Side-chain chemistry at a nanobody interface with a DUF2188 domain

An exposed β-sheet poses a mixed chemical problem: its hydrophobic side chains favor burial, while its charges and free backbone groups need partners to replace the water that a binder displaces. The target here, a DUF2188 domain-containing protein from Actinomycetota, presented such a surface to a nanobody. All structures and binding changes described below were computational predictions, not experimental observations.

Target sequence: MATDEAEDVQVLIVPERGRWAVEIVVTFPDGIVRERIDTYATEARAQISARLIKRAAERDLRGPLNG

Starting nanobody: QVQLQESGGGLVQPGSSLRLSCAASGFTFDDYYMHWVRQAPGKGPEWVSIITPSGAGTNYATSVKGRFSISRDNPSKTLYLQMNSLRPEDSAVYYCAREPDPTGSTVHFGSNLEYRGQGTQVTVSS

Predicted structure:
């Protein structure tokens, strides 16, 4: 069993000074990693990016399964 | 010197609420992402929640989402965790933790949590 395998992924949308940052928080058995992915001029663009990132991250967590 | 001091823990019954506080000093609190992390006996650290420097962005572990609420008061340099509908599995020592870098770089919180306090014990007994 790989102890460094990700257990969960969360995506934050952060409003900062008229811009919108998208960040990923990946939870491992022994810690977390937070990474800023990109910033956008609008919340709508950030939301689109966040959905895509979350879908991709969830595929990686589950691996090649029936779903 | 960076100092973080957690308080507000205790022994409570299931379904109770508690509000944890974390007093920060020795650094520019307003510039840093802050986290709550908990550790139950015999287990590794479990990430609970994150809040942005301004307080405008928050997120939670799935196990606590909808029950816990992170907040901060930058003027008083204080971080909070409101814990509602507590369950026995929430029993742990709770730590507030500062990220090493205020710029939003990649951060890893592992077994070596250098920027955390001494913790506050929360015990939920049936």
């Amino acid at each position: 069993m790989a102890t460094d395998e990700a257990e969960d992924v969360q995506v934050l949308i952060v409003p900062e000074r008229g811009r919108w940052a998208v960040e990923i928080v990946v939870t491992f058995p022994d810690g977390i990693v937070r990474e800023r992915i990109d910033t956008y001029a609008t919340e709508a663009r950030a939301q689109i990016s966040a959905r895509l990132i979350k879908r991709a991250a969830e595929r990686d967590l589950r691996g090649p399964l029936n779903g | 010197q960076v100092q973080l001091q957690e308080s507000g823990g205790g022994l409570v019954q299931p379904g109770s609420s508690l509000r944890l506080s974390c007093a920060a000093s020795g650094f520019t609190f307003d510039d840093y992402y802050m986290h709550w992390v908990r550790q139950a006996p015999g287990k590794g650290p479990e990430w609970v929640s994150i809040i942005t420097p301004s307080g405008a962005g928050t997120n939670y572990a799935t196990s606590v989402k909808g029950r816990f609420s992170i907040s901060r008061d930058n003027p008083s340099k204080t971080l909070y965790l409101q814990m509602n509908s507590l369950r026995p599995e929430d029993s742990a020592v709770y730590y507030c933790a500062r990220e090493p870098d205020p710029t939003g770089s990649t951060v890893h919180f592992g077994s070596n949590l250098e920027y955390r306090g001494q913790g506050t014990q929360v015990t939920v007994s049936s």

Initially, the nanobody's Trp47 and Ile50 together covered target Leu12, Val25 and Ile32, while its CDR3 backbone paired with target Ile32 and Arg34. Each variant was built on, and compared with, the best design so far, called the template. Residues belong to the nanobody unless marked as the target's.

The CDR1 mutation p.Tyr33Phe was predicted to be harmful. Tyr33 had rested against target Glu23 and Arg34 and hydrogen-bonded to target Glu23 and Arg36. The variant could not be placed reliably, but since phenylalanine lacks only the hydroxyl, those bonds probably mattered.

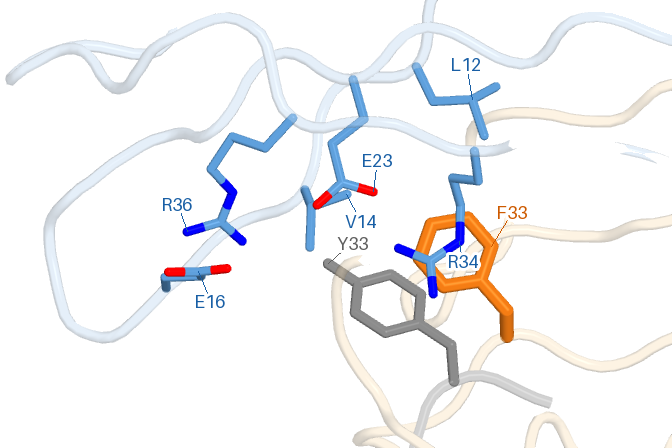
The p.Tyr33Phe site, with the old side chain gray, the new one orange, and target residues including Glu23, Arg34 and Arg36 blue. Each close-up shows one of several predicted models, with close polar atoms joined by dashes; the text counts only contacts that most of the models share.

With p.Tyr33Asp, the modelled interface deteriorated, and no dependable arrangement emerged. Although a carboxylate might suit the target's arginines, aspartate lacks tyrosine's ring and reach and could repel target Glu23.

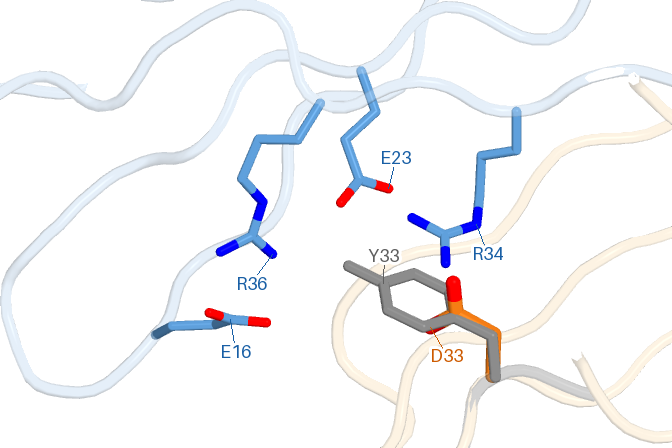
The p.Tyr33Asp variant overlaid on the template pose, with target Glu16, Glu23, Arg34 and Arg36.

In CDR3, p.Thr106Arg improved the modelled interface greatly, and this variant became the template. Threonine had only grazed the target, whereas arginine lay along target Val33 and Glu35 and formed a salt bridge with the latter. Backbone hydrogen bonds also appeared between Ser105 and target Arg36 and between Ser111 and target Asp30, suggesting that one anchoring side chain steadied a longer stretch of loop.

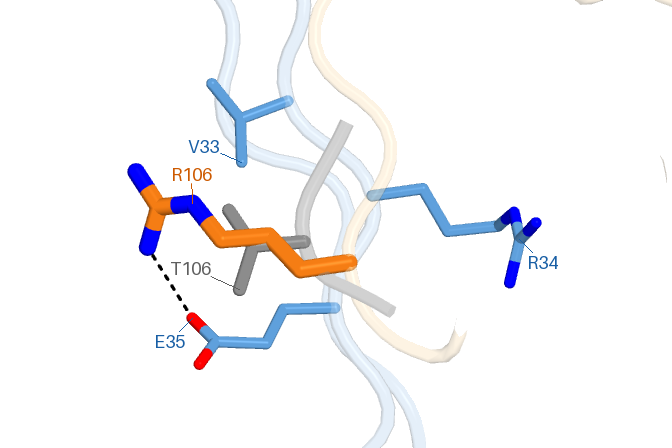
The p.Thr106Arg site with target Val33, Arg34 and Glu35.

Together, p.Val107Gln and p.Phe109Asn were predicted to be very harmful. The original residues had paired with the backbone of target Arg34 and Ile32, respectively, and Phe109 also lay against that isoleucine. Polar replacements may have unsettled this segment, but the complex was too uncertain to interpret, and neither mutation was isolated.

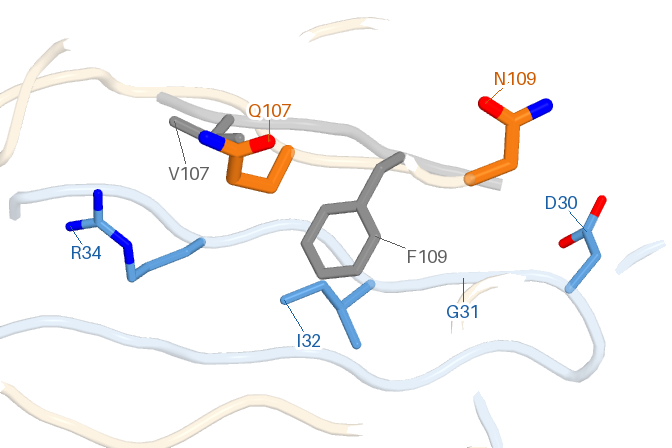
The p.Val107Gln and p.Phe109Asn sites with target Asp30, Gly31, Ile32 and Arg34.

After p.Phe109Gly, the modelled interface deteriorated sharply, leaving no trustworthy geometry. Glycine can still make backbone hydrogen bonds, so lost hydrophobic cover for target Ile32, or added loop flexibility, was a likelier cause.

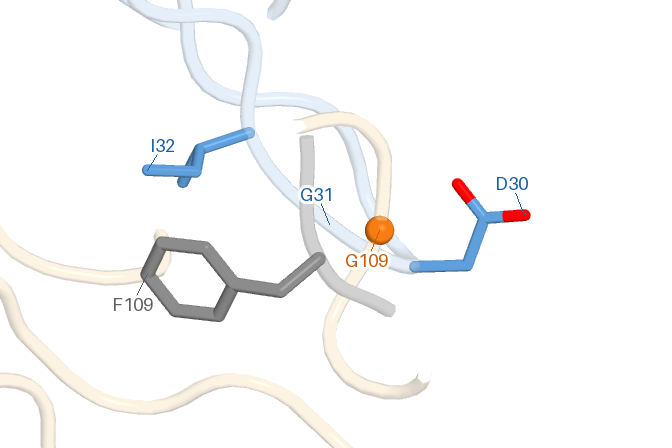
The p.Phe109Gly site with target Asp30, Gly31 and Ile32.

Combining p.Asn59His with p.Ser111Asp was predicted to be severely harmful. In CDR2, histidine spread over target Gln10, Leu12 and Val25 but gave up asparagine's hydrogen bond to the backbone of target Val11, while Trp47 and Ile50 lost touch with target Val25. Asp111 no longer held target Asp30, plausibly through charge repulsion. Either mutation could have been responsible.

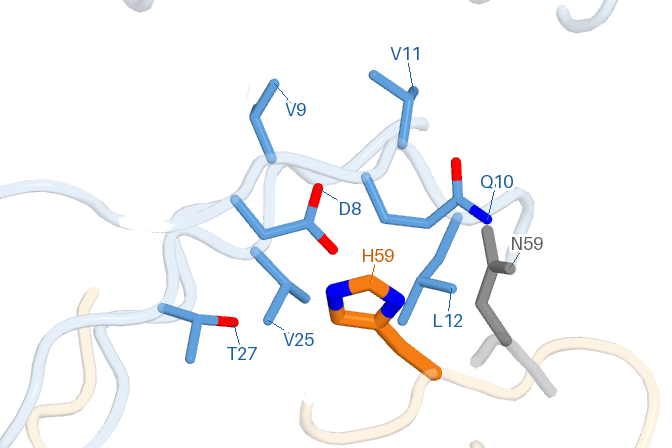
The p.Asn59His site with target residues including Gln10, Val11, Leu12 and Val25.

With p.Val107Glu and p.Gly110Arg, the modelled interface deteriorated markedly. Arg110 reached target Val33, but the nanobody shifted and position 107 lost its backbone bond to target Arg34. Ile50 also left target Leu12 and Val25, and Asn59 released target Val11. The added contacts apparently could not repay these losses.

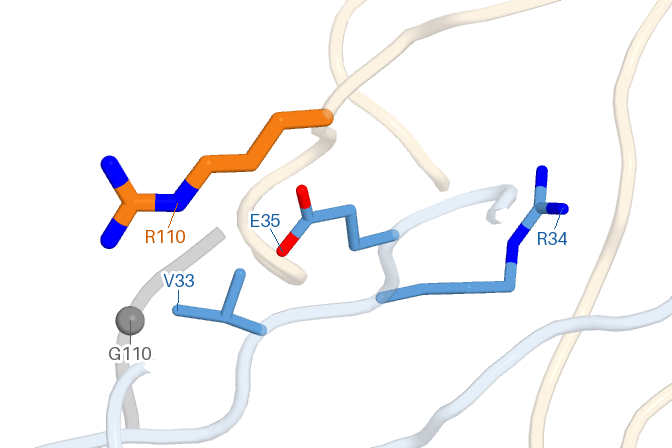
The p.Gly110Arg site with target Val33, Arg34 and Glu35, the template overlaid on the new pose.

The single mutation p.Val107Asp was predicted to be highly harmful, and the variant's placement was uncertain. Valine had bonded to target Arg34 through its backbone. Its branched side chain favors an extended strand, whereas aspartate does not, which may have outweighed any attraction to the arginine.

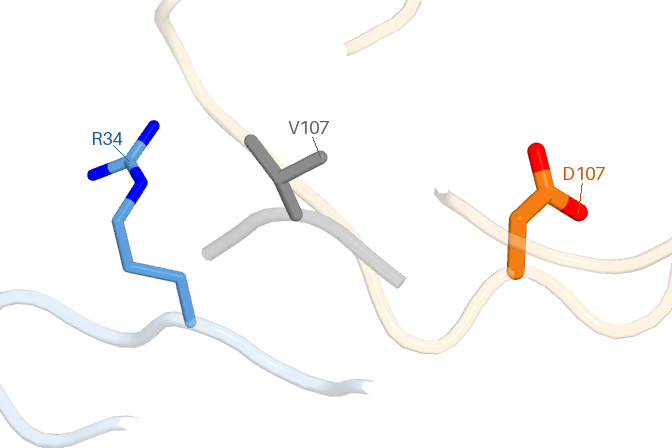
The p.Val107Asp variant overlaid on the template pose, with target Arg34.

Introducing p.Ser105Thr was predicted to be harmless but brought no gain, so the template stood. Both residues made the same backbone bond to target Arg36, an interaction that requires no particular side-chain group.

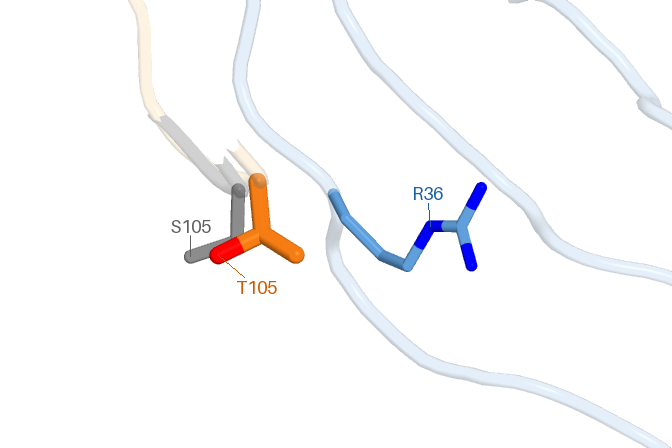
The p.Ser105Thr site with target Arg36.

When p.Arg106Thr accompanied p.His108Phe, the modelled interface deteriorated. The salt bridge to target Glu35 disappeared, as did the bond from Ser105 to target Arg36. Thr106 and Phe108 now paired with target Arg34 and Ile32, previously the partners of positions 107 and 109, suggesting that the strand had slipped by one residue.

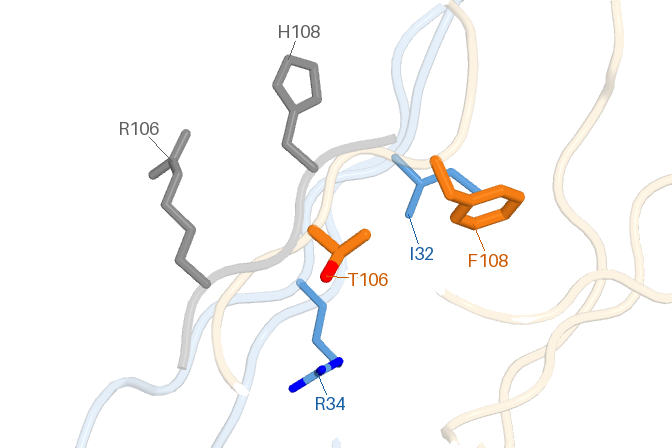
The p.Arg106Thr and p.His108Phe sites with target Ile32 and Arg34, the template overlaid on the new pose.

The mutation p.Asn59Asp was predicted to be very harmful and yielded no reliable complex. Aspartate resembles asparagine in shape, but its charged side chain cannot donate a hydrogen bond, which the backbone of target Val11 may have required.

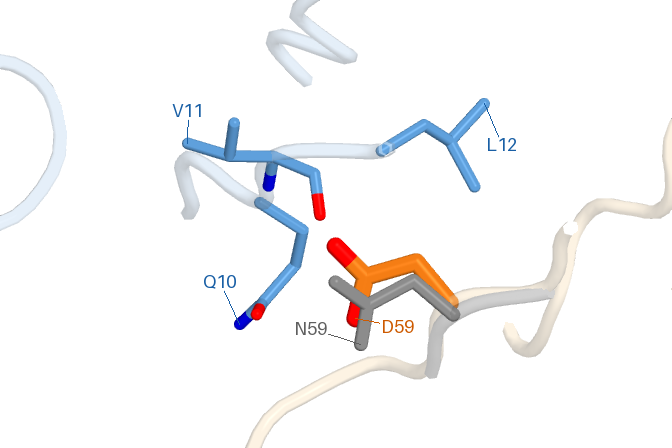
The p.Asn59Asp variant overlaid on the template pose, with target Gln10, Val11 and Leu12.

Pairing p.Glu99Asp with p.Ser111Gly made the modelled interface deteriorate. The shorter acid kept its salt bridge to target Arg34 but no longer nestled against it, and Gly111 let go of target Asp30. Arg106 moved from target Glu35 toward target Phe28 and Asp30, implying a CDR3 rearrangement that could not be assigned to either mutation alone.

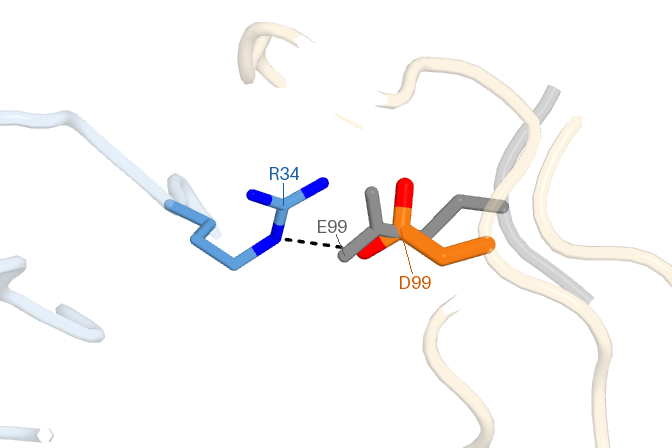
The p.Glu99Asp site with target Arg34.

The combination of p.Ile50Leu and p.Ser105Lys was predicted to be strongly harmful. Ile50 had touched target Leu12, Val25 and Arg34, of which leucine retained only the valine, and neighboring contacts with target Gln10 and Val11 were lost. Lys105 preserved the backbone bond to target Arg36, so the altered branching at position 50 seemed the likelier cause.

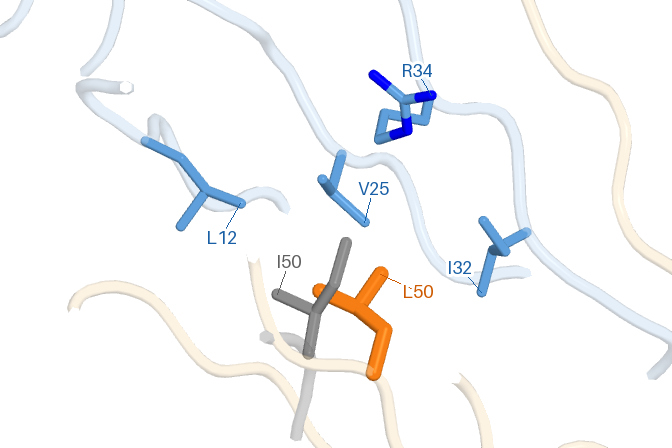
The p.Ile50Leu site with target Leu12, Val25, Ile32 and Arg34.

With p.Thr52Ser in CDR2, the modelled interface improved, and the mutation was carried into the template. Serine, smaller by a methyl group, sat against target Val14 as threonine had. The contacts did not explain the gain.

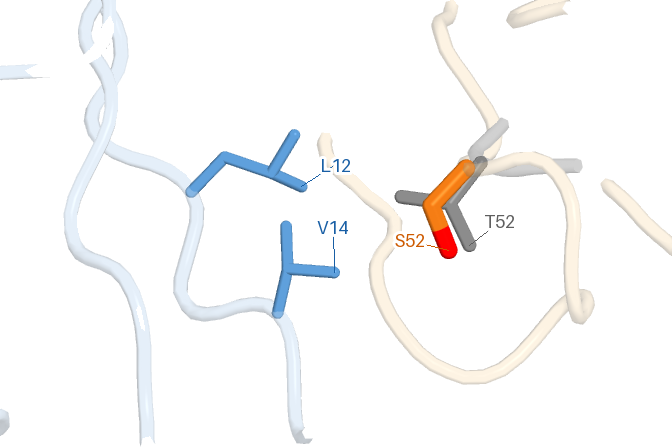
The p.Thr52Ser site with target Leu12 and Val14.

On this template, p.Asn59Ile was predicted to be harmful. Isoleucine added hydrophobic contact with target Leu12 and Val25 but forfeited the hydrogen bond to target Val11, and the Thr62 backbone lost its bond to target Asp8. Extra nonpolar surface seemed a poor substitute for these polar links.

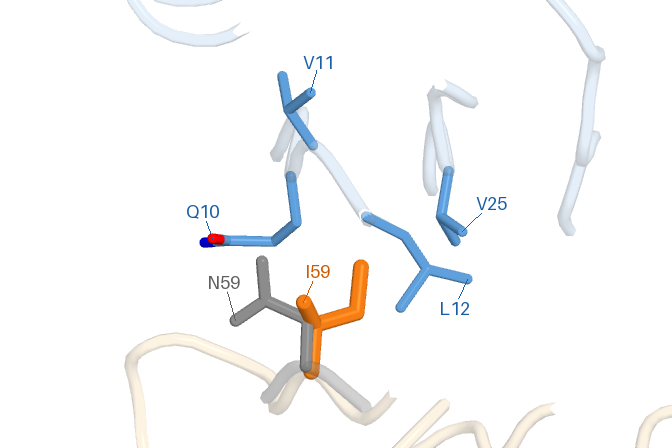
The p.Asn59Ile site with target Gln10, Val11, Leu12 and Val25.

Following p.Gly57Phe, the modelled interface deteriorated severely. Glycine had skimmed the target strand from Leu12 to Pro15. A ring may not have fitted there, or the loop may have needed glycine's conformational freedom; without a credible structure, the cause remained open.

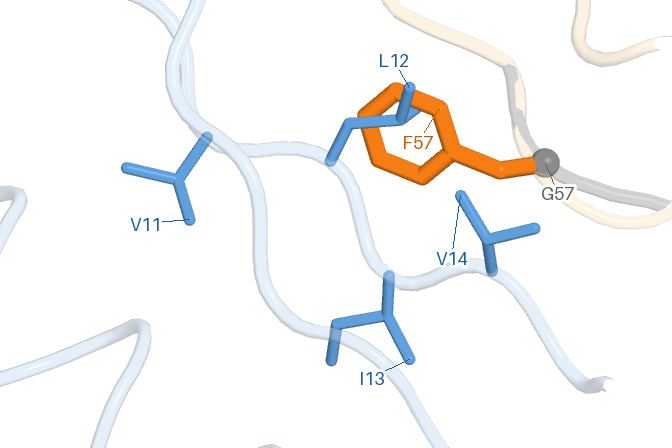
The p.Gly57Phe variant overlaid on the template pose, with target Val11, Leu12, Ile13 and Val14.

Jointly, p.Ala56Gly and p.Gly104Ala were predicted to be helpful, and both entered the template. Contact between position 56 and target Pro15 became marginal, while Ala104 gained a hydrogen bond from its backbone to target Arg34. Alanine may have restrained CDR3 favorably, although the two contributions were not separated.

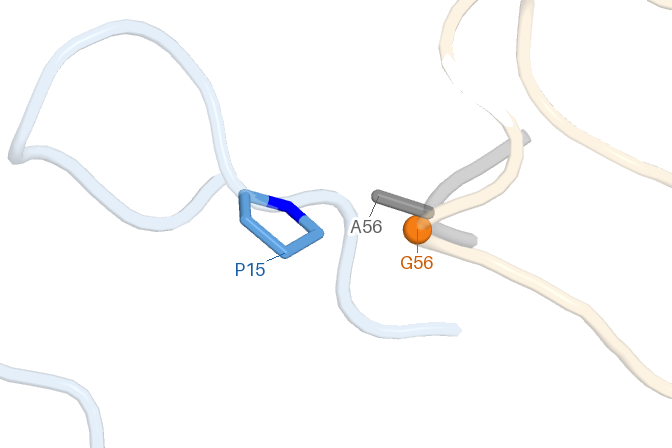
The p.Ala56Gly site with target Pro15.

In the variant carrying p.Asn59Val and p.Val107Met, the modelled interface deteriorated greatly. Val59, like isoleucine earlier, traded the bond to target Val11 for hydrophobic contact. Met107 kept its backbone pairing, yet Ile50 and Glu99 no longer pressed against target Arg34. Both mutations may have contributed.

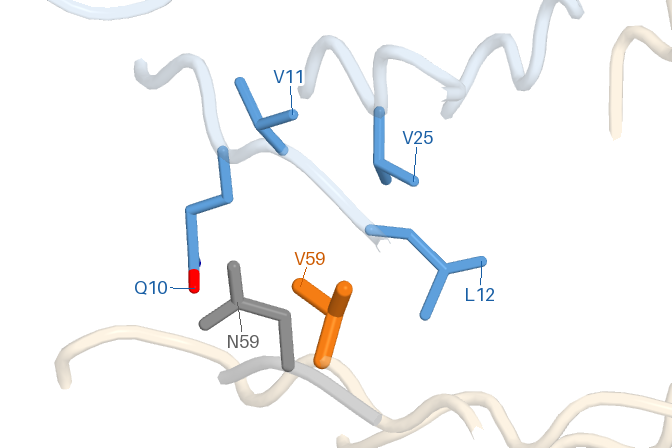
The p.Asn59Val site with target Gln10, Val11, Leu12 and Val25.

Alone, p.Ser105Lys left the modelled interface essentially unchanged and was not retained. The backbone bond to target Arg36 persisted. Although the template had since changed, this supported the inference that p.Ile50Leu caused the earlier pair's decline.

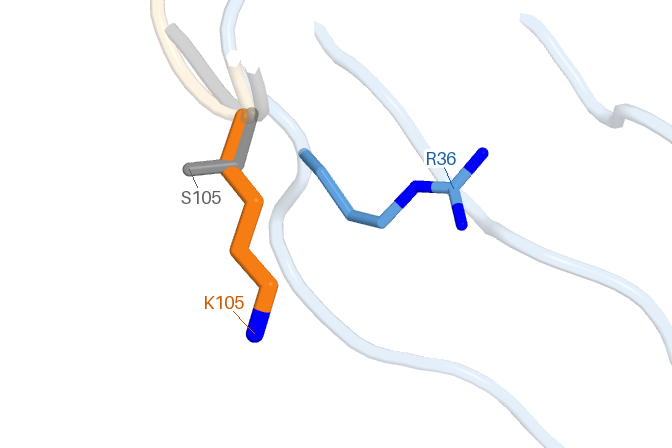
The p.Ser105Lys site with target Arg36.

The best design overall carried p.Thr52Ser, p.Ala56Gly, p.Gly104Ala and p.Thr106Arg. Its interface was modelled with confidence and was greatly improved over that of the starting nanobody.

Final sequence: QVQLQESGGGLVQPGSSLRLSCAASGFTFDDYYMHWVRQAPGKGPEWVSIISPSGGGTNYATSVKGRFSISRDNPSKTLYLQMNSLRPEDSAVYYCAREPDPTASRVHFGSNLEYRGQGTQVTVSS

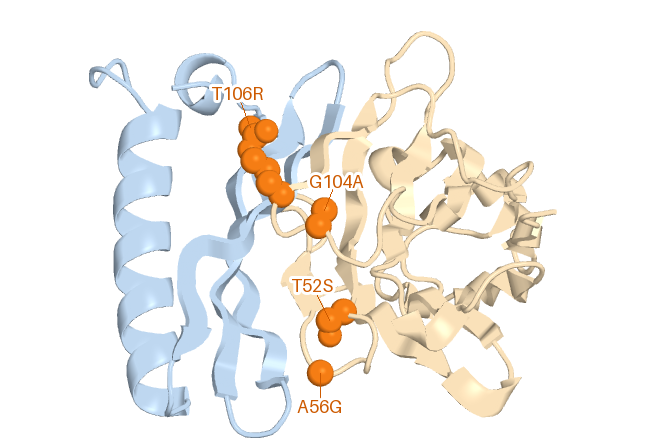
The final complex, with the target pale blue, the nanobody pale orange, and side chains differing from the start as orange spheres.

Taken together, the predictions favored a CDR3 that paired its backbone with the target from Asp30 to Arg36, with arginine at 106 for target Glu35, strand-forming valine at 107 and phenylalanine at 109 over target Ile32. Position 105 tolerated threonine or lysine. Across the sheet, they favored hydrophobic Trp47 and Ile50 around target Val25, the hydroxyl-bearing ring of Tyr33 between target Glu23 and Arg36, the long acid Glu99 against target Arg34, and the neutral amide of Asn59 at the backbone of target Val11. The preferred design kept small residues at 52, 56, 57, 104 and 111. The predictions argued against bulk at 57, aspartate at 33, 59 or 107, and exchanging a well-placed hydrogen bond for additional hydrophobic contact.